Student: The target is a bacterial glutaredoxin family protein.

Target sequence: MTEVASPARKERRPRKTKKQPRVLMFSTPSCSFCTKAKRYFRQKGVRFRDIDVSRDQAAARDMQRRTGQMGVPVIDIGGRIIVGFDQSKIDQLLGL

Starting minibinder: PNPDEPEGSEDARLRRWKRLARRVIRALKRKGLDPRLVRNLERALRNNQQYSFRMLRRVLRAVQ

In silico complex, binder last:
Amino acid sequence: MTEVASPARKERRPRKTKKQPRVLMFSTPSCSFCTKAKRYFRQKGVRFRDIDVSRDQAAARDMQRRTGQMGVPVIDIGGRIIVGFDQSKIDQLLGL
Amino acid sequence: PNPDEPEGSEDARLRRWKRLARRVIRALKRKGLDPRLVRNLERALRNNQQYSFRMLRRVLRAVQ
Repeated sequence: MTEVASPARKERRPRKTKKQPRVLMFSTPSCSFCTKAKRYFRQKGVRFRDIDVSRDQAAARDMQRRTGQMGVPVIDIGGRIIVGFDQSKIDQLLGL
Repeated sequence: PNPDEPEGSEDARLRRWKRLARRVIRALKRKGLDPRLVRNLERALRNNQQYSFRMLRRVLRAVQ
């Protein structure tokens, strides 16, 4: 591709479209930000595992141990923990 | 959320959660109780996270 100033933007290729880090989300059904995060992941085609901590005490304790707090969502991307629906950081870690 | 959309049930639920969280924070501060939970709830209000409604209501009942 011949070089146009912005055309290096021919590199619109997503950083990672076929293989992504593992994404886990600790959530509850009544959490509005959890619902927003799931909708965002689905919209972007991000594969993720949803762990409902209102029905899984072991998962709730694990979340509390790892983060020191009981708020949801907690999103684990390839071992990196994000507390709350921080879309900017999610985009950064997933190359969105 | 899309700012051009009518308020949905998710947004109404979030506003209710925020009101409850602020009530809990005020009640705990008034009694000088549980400063760590206060800090965590204040953080949640800033960081797009929620605690359980049930937990917050239980705390509120206990400190009133």

All structures and binding effects here are computed predictions, so experiments might show something different.

In the binder, loop residue N48 rests against target F33 and F85, hydrogen bonding to the F85 backbone through both backbone and side chain. F53, in helix 3, only grazes target S30. Is N48M/F53L predicted to favour binding or disfavour it?

Tutor: It strongly disfavours it in the prediction, and no reliable bound arrangement emerges. Methionine cannot reproduce the hydrogen bonding of asparagine's amide, which may matter, but the two mutations are not separated.

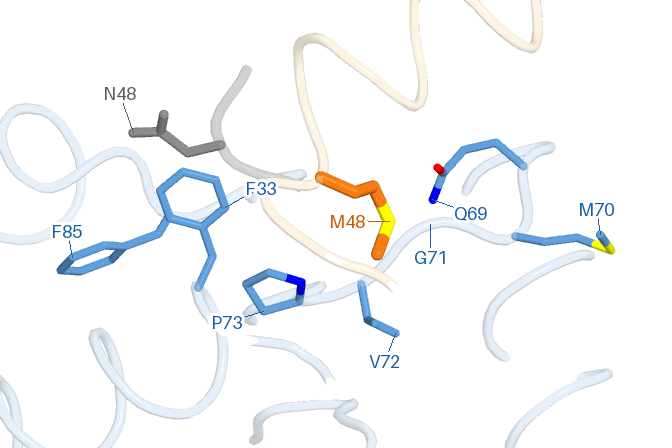
N48M is overlaid on the earlier pose near target F33, V72 and F85, with the old side chain gray, the new one orange and target residues blue. The close-ups each come from a single predicted structure, whose polar contacts are dashed; a bond that most other predictions lack is treated as absent in the text.

Student: Binder M55, in helix 3, lightly brushes target M70. If you paired its mutation with removal of the N48 side chain, as N48G/M55E, what outcome would you anticipate?

Tutor: A decline in predicted binding. G48 keeps the backbone bond to target F85, E55 lies against target M70, and binder Q49 gains contact with target G71. These gains may not repay the loss of asparagine's packing and side-chain bond.

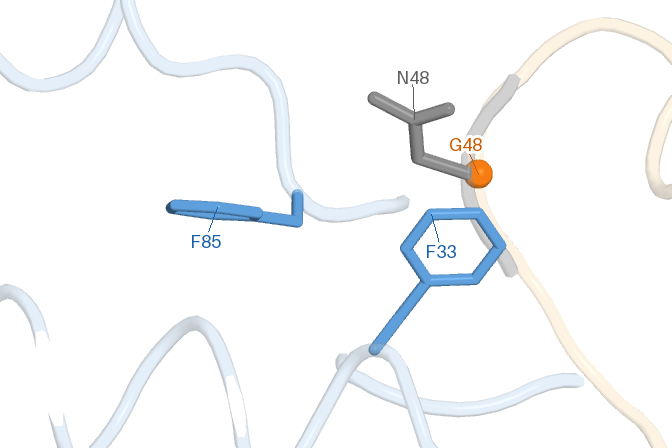
N48G is shown beside target F33 and F85.

Student: Binder Y51, in the same loop as N48, sits against target M70 and G71 and hydrogen bonds to the M70 backbone. What consequence does N48F/Y51I have?

Tutor: Modelled binding becomes much weaker, and the candidate cannot be placed with confidence. Both mutations remove hydrogen-bonding groups, so either could be responsible.

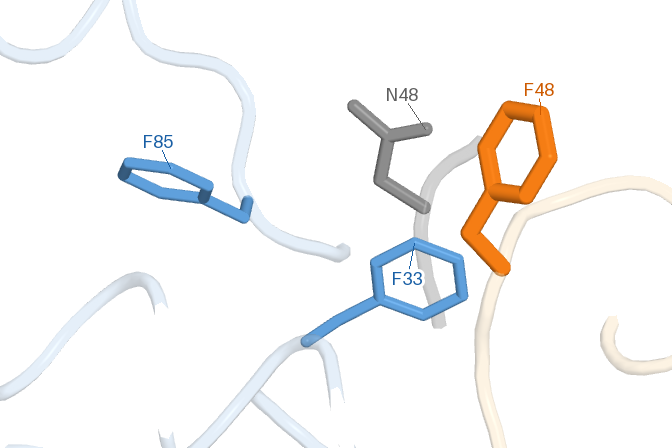
N48F is shown with target F33 and F85.

Student: Return to the binder's N48, on target F33 and F85, and M55, near target M70. Tell me whether N48G/M55Y is expected to gain or lose affinity.

Tutor: It is expected to lose affinity. Y55 meets target M70 and binder Q49 reaches target V83, but G48 only skims the surface, this time without the backbone bond to F85. Both glycine candidates fall short with very different residues at 55, which suggests that the missing asparagine is the problem.

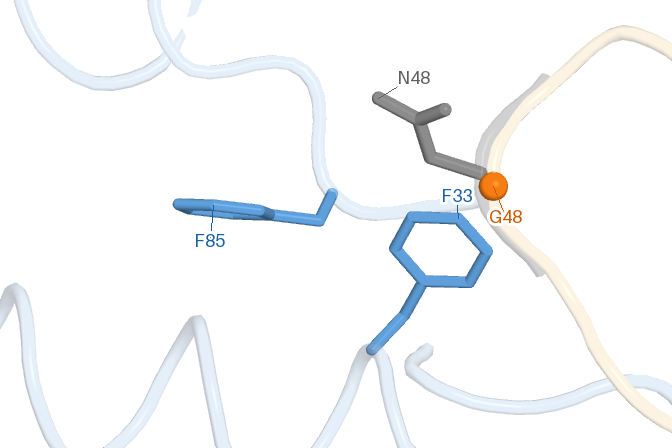
N48G in this candidate is drawn with target F33 and F85.

Student: Binder Q49 hydrogen bonds to target Q69. Its loop neighbour Q50 touches target C31 and S32, bonds to the backbone of S32 and F33, and pairs backbone to backbone with V72. True or false: Q49I/Q50E would cost some predicted binding.

Tutor: False; it gains predicted binding and replaces the start as the working design. I49 trades the polar contact for packing against target G71, V83 and G84. E50 keeps glutamine's bonds and adds contact with target F33. Target S32 and F33 begin a helix, where exposed backbone NH groups often welcome a negative charge. That could favour glutamate, though this pair cannot apportion the credit.

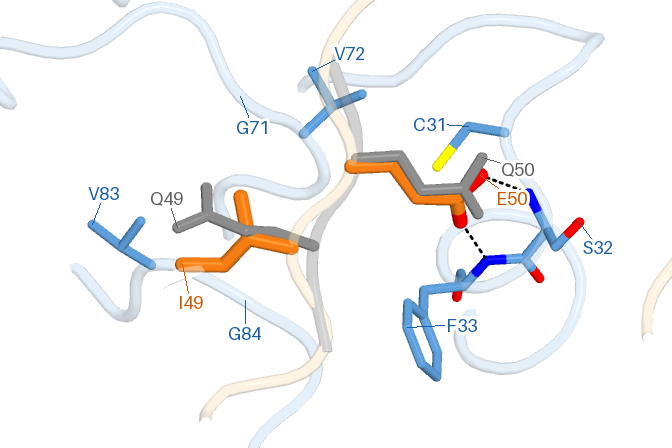
Q49I/Q50E is shown among target C31, S32, F33, G71, V72, V83 and G84.

Student: Binder R13, in helix 1, hydrogen bonds to the backbone of target S30, while N48 still holds target F85. Is R13E/N48G predicted to bind worse than the working design?

Tutor: Yes, far worse, with no dependable pose. Glycine at 48 already accompanies declines, and reversing the charge at 13 plausibly removes another attachment, since glutamate cannot donate arginine's hydrogen bond.

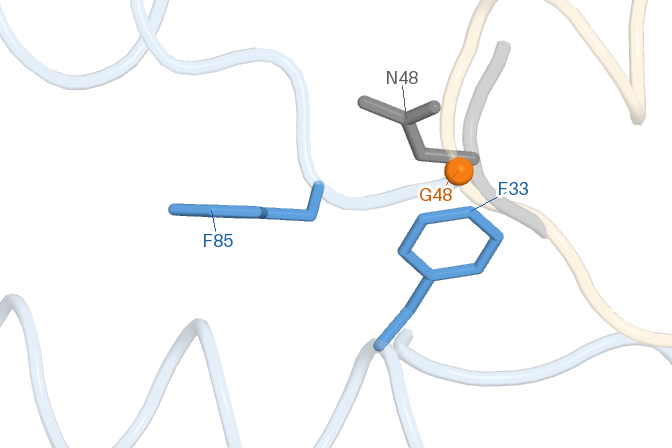
The N48G mutation of R13E/N48G appears beside target F33 and F85.

Student: R13E/E50F changes that same arginine and the glutamate bonded to target S32 and F33. Does the prediction favour it or disfavour it?

Tutor: It disfavours it heavily, leaving the binder's position uncertain. A phenyl ring cannot accept the bonds that glutamate takes from the target's helix, although R13E may contribute too.

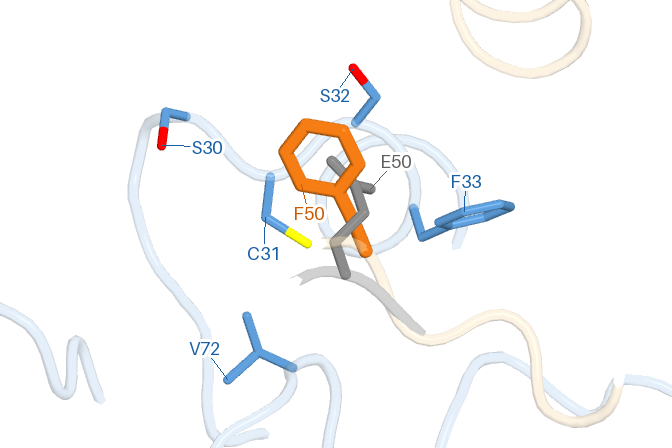
E50F is shown near target S30, C31, S32, F33 and V72.

Student: In binder helix 1, E10 forms salt bridges with target K36 and R39, touches T35, and bonds through its backbone to S32. Binder L14 leans on target S32 and F33. What would you anticipate from E10D/L14Q?

Tutor: A large decline in computed binding. D10 touches only target S32, without the salt bridges. Q14 bonds to S32 and still meets F33, while binder E50 loses its bond to the F33 backbone and gains one to S32. The shorter acid may lack reach, or the polar glutamine may suit F33 poorly.

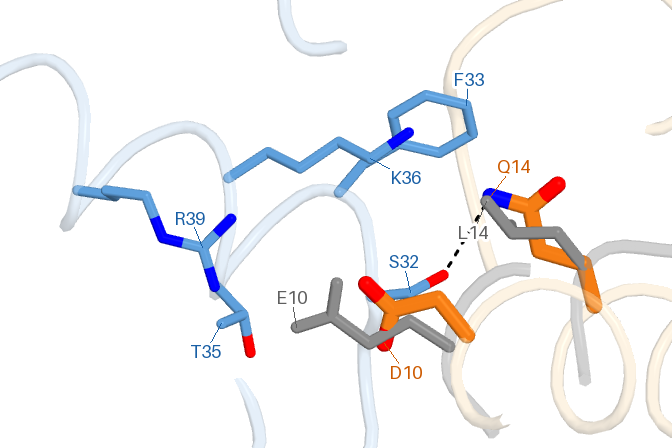
E10D/L14Q is shown with target S32, F33, T35, K36 and R39.

Student: What consequence does E10I alone have, replacing the glutamate that pairs with target K36 and R39?

Tutor: Predicted binding becomes much weaker, and no convincing complex forms. Isoleucine cannot make salt bridges, so this working design may depend on them.

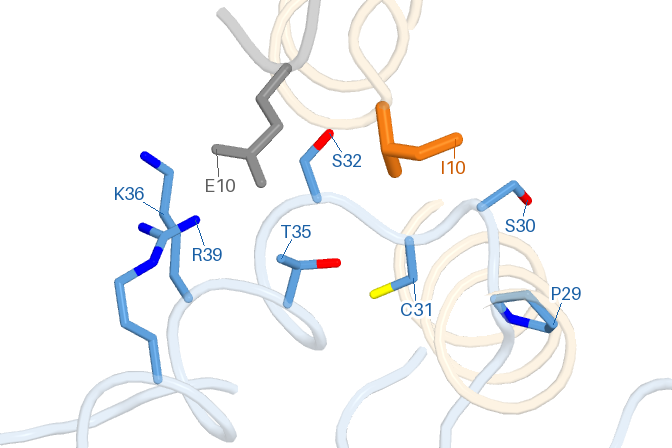
E10I is overlaid on the earlier pose near target S32, T35, K36 and R39.

Student: In the binder's loop, I49 covers target G71, V83 and G84. Y51 now hydrogen bonds to target Q69 and touches M70 and G71. Tell me whether I49F/Y51L gains or loses modelled affinity.

Tutor: It gains modelled affinity and becomes the working design. F49 keeps isoleucine's partners and extends to target Q69, while L51 contacts only G71. The broad ring may cover this glycine-rich surface more fully, but the gain could come from either mutation.

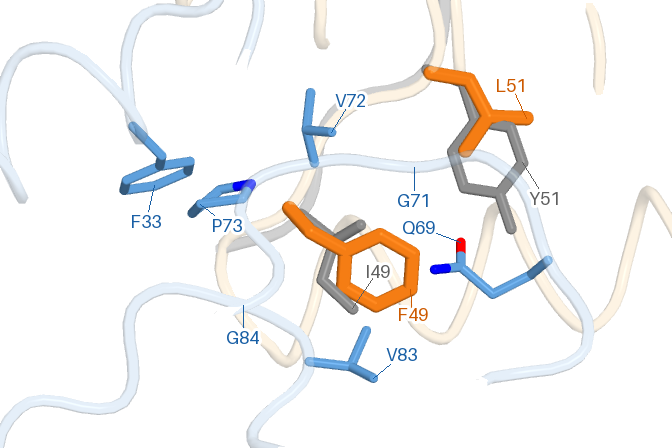
I49F/Y51L is shown against a target surface that includes Q69, G71, V83 and G84.

Student: Neither P1, at the binder's tip, nor M55 has a lasting target contact in this design. True or false: P1W/M55L would cost some predicted binding.

Tutor: False; predicted binding stays about the same, and the mutations are not kept. W1 lies against target K38 and R42, while L55 finds no consistent partner. Contact made by a flexible chain end may be worth little.

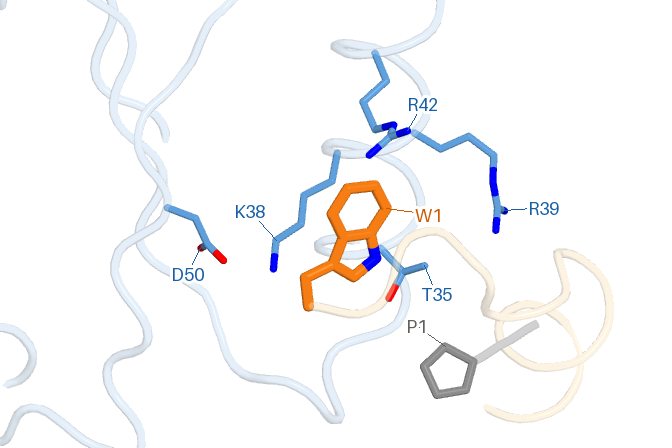
P1W is shown near target K38 and R42, with the old binder overlaid on the new pose.

Student: Binder E50 nestles against target C31, S32 and F33, bonding to the start of that helix. Is the reversion E50Q expected to bind worse than the working design?

Tutor: Yes, it is predicted to be worse. Q50 retains the hydrogen bonds but no longer packs against target S32, and binder R13 loses its bond to the target S30 backbone. Because the two side chains are so similar in shape, this single mutation suggests that the charge itself helps.

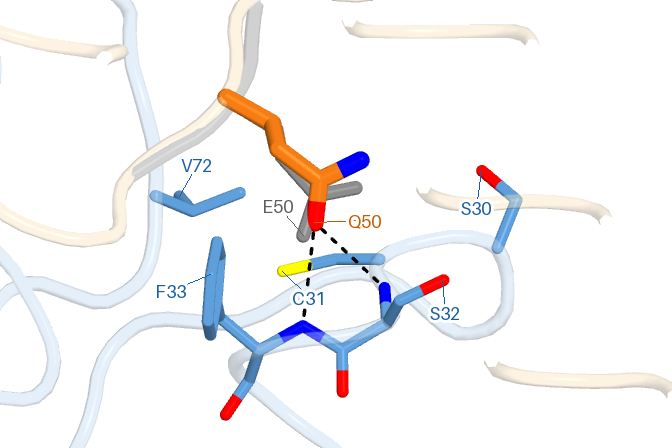
E50Q is shown with target S30, C31, S32, F33 and V72.

Student: Binder L51 touches just target G71. Does restoring tyrosine, L51Y, favour or disfavour computed binding?

Tutor: It disfavours it in the prediction. Yet Y51 hydrogen bonds to target Q69 and the M70 backbone and lies against M70 and G71. Leucine is therefore preferred here in its own right, for a reason the contacts do not reveal.

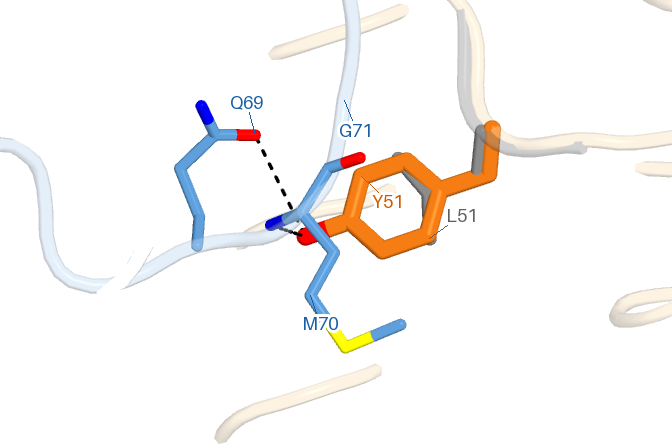
L51Y is shown beside target Q69, M70 and G71.

Student: P1W/E50Q changes the binder's unengaged tip and its glutamate at target S32 and F33. What outcome would you anticipate?

Tutor: A decline in expected binding. W1 finds no stable partner this time, although binder M55 now meets target M70. Q50 again loses packing with target S32, and binder R13 its bond to S30, so E50Q probably accounts for the decline.

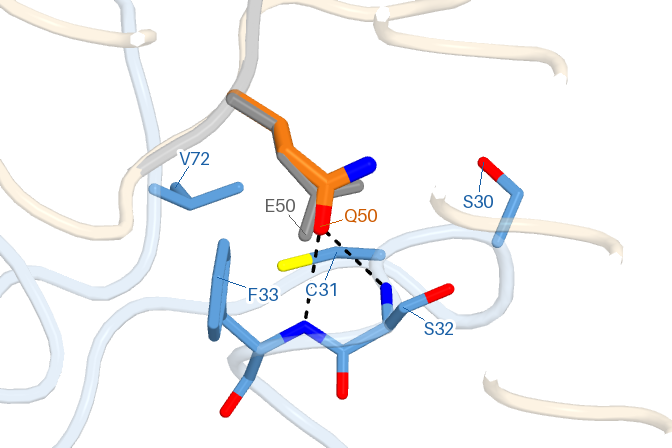
The E50Q mutation of P1W/E50Q appears with target S30, C31, S32, F33 and V72.

Student: What consequence does E50F have by itself, at that same contact with the target's helix?

Tutor: Computed binding becomes far weaker, with no trustworthy placement. Binder R13 is unchanged, so phenylalanine alone is enough to do the damage. It probably crowds the site as well as leaving the backbone NH groups without a partner.

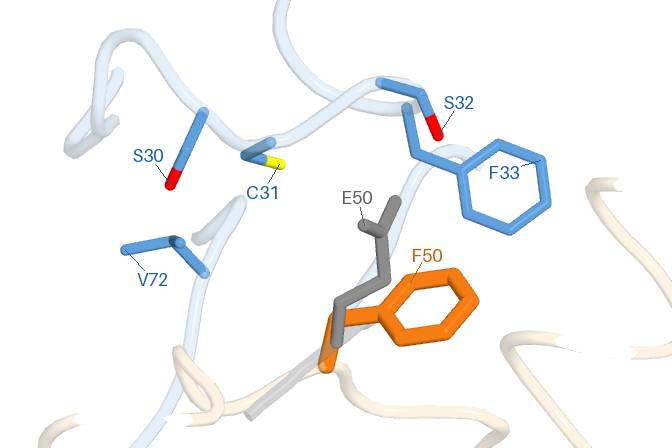
The single mutation E50F is drawn among target S30, C31, S32, F33 and V72.

Student: Binder E10 now touches target S32, T35 and K36, with a backbone bond to S32 and a salt bridge to R39. Tell me whether E10I gains or loses predicted affinity in this working design.

Tutor: It gains predicted affinity and is carried forward. I10 keeps the backbone bond and lies along target S32, T35, K36 and R39, perhaps using the hydrocarbon stems of the charged residues. The binder's tip also settles: P1 meets target P29, and the backbones of P3 and E5 bond to target R39.

The same mutation fares very badly before I49F/Y51L. The revised loop may hold the binder well enough for helix 1 to trade charge pairing for packing.

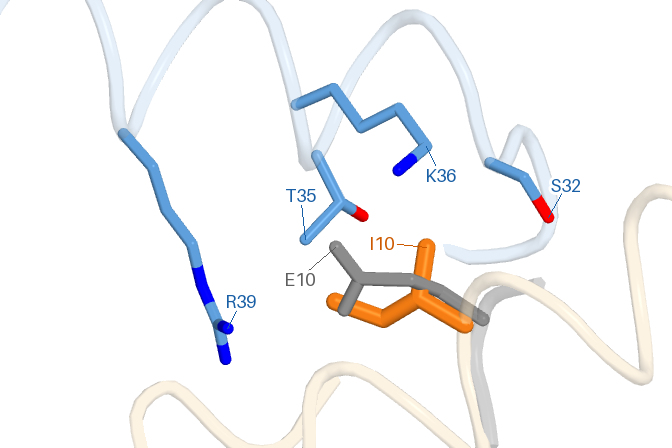
E10I is shown with target S32, T35, K36 and R39.

Student: Binder N40, in helix 2, touches and hydrogen bonds to target Q69, and N48 remains on target F33 and F85. Is N40Q/N48V predicted to bind worse than the working design?

Tutor: Yes, much worse, and its docking is unresolved. Valine lacks the amide that bonds to F85, like every other replacement tried at 48. Lengthening the side chain at 40 may also contribute.

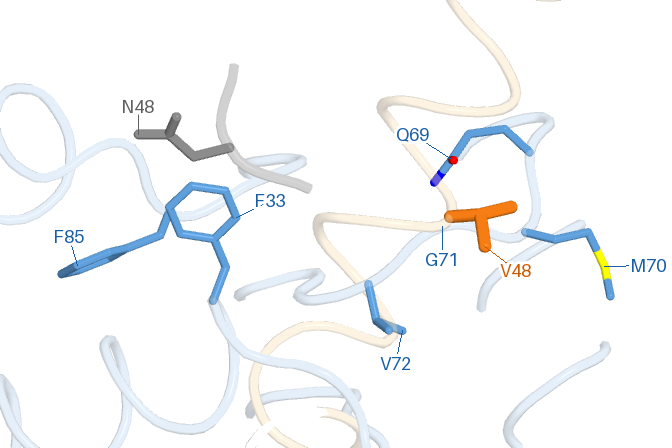
N48V is overlaid on the earlier pose near target F33, V72 and F85.

Student: Binder E50 still bonds to the backbone of target S32, F33 and V72. True or false: E50Y would cost some modelled binding.

Tutor: True, much of the modelled binding is lost, and no clear pose remains. Tyrosine's hydroxyl apparently cannot make a bulky, neutral ring stand in for a carboxylate.

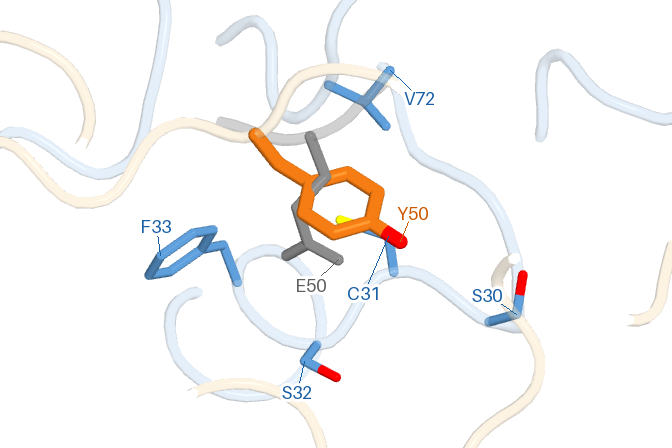
E50Y is shown beside target S30, C31, S32, F33 and V72.

Student: Which design comes out best overall?

Tutor: The one carrying E10I/Q49F/Q50E/Y51L. It is predicted to bind far better than the start, with a confidently modelled interface.

Final sequence: PNPDEPEGSIDARLRRWKRLARRVIRALKRKGLDPRLVRNLERALRNNFELSFRMLRRVLRAVQ

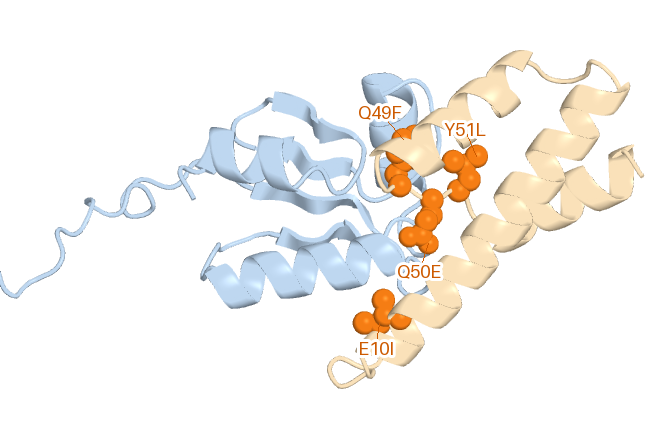
The whole final complex shows the target in pale blue and the binder in pale orange, with side chains that differ from the start as orange spheres.

Student: What does this target want from a binder?

Tutor: The predictions favour a loop at binder positions 48 to 51 that engages the target's exposed backbone. Asparagine at 48 bonds to target F85, and every candidate replacing it declines, though always alongside another mutation. A hydrophobic residue at 49, ultimately phenylalanine, covers target G71, V83 and G84, but its separate contribution is uncertain. Single mutations support glutamate at 50, facing the helix that begins at target S32, and leucine over tyrosine at 51.

In helix 1 of the favoured binder, R13 bonds to target S30 and S32, L14 rests on target F33, and E7 and D11 supply salt bridges to the target's K36 and R39 patch. Isoleucine at 10 helps only with the revised loop in place. From helix 2, N40 holds target Q69.

The predictions argue against aromatic rings or glutamine at 50 and, less directly, against replacing N48, reversing the charge at 13, or combining a shorter acid at 10 with a polar residue at 14. They give no reason to add contacts at 1 or 55.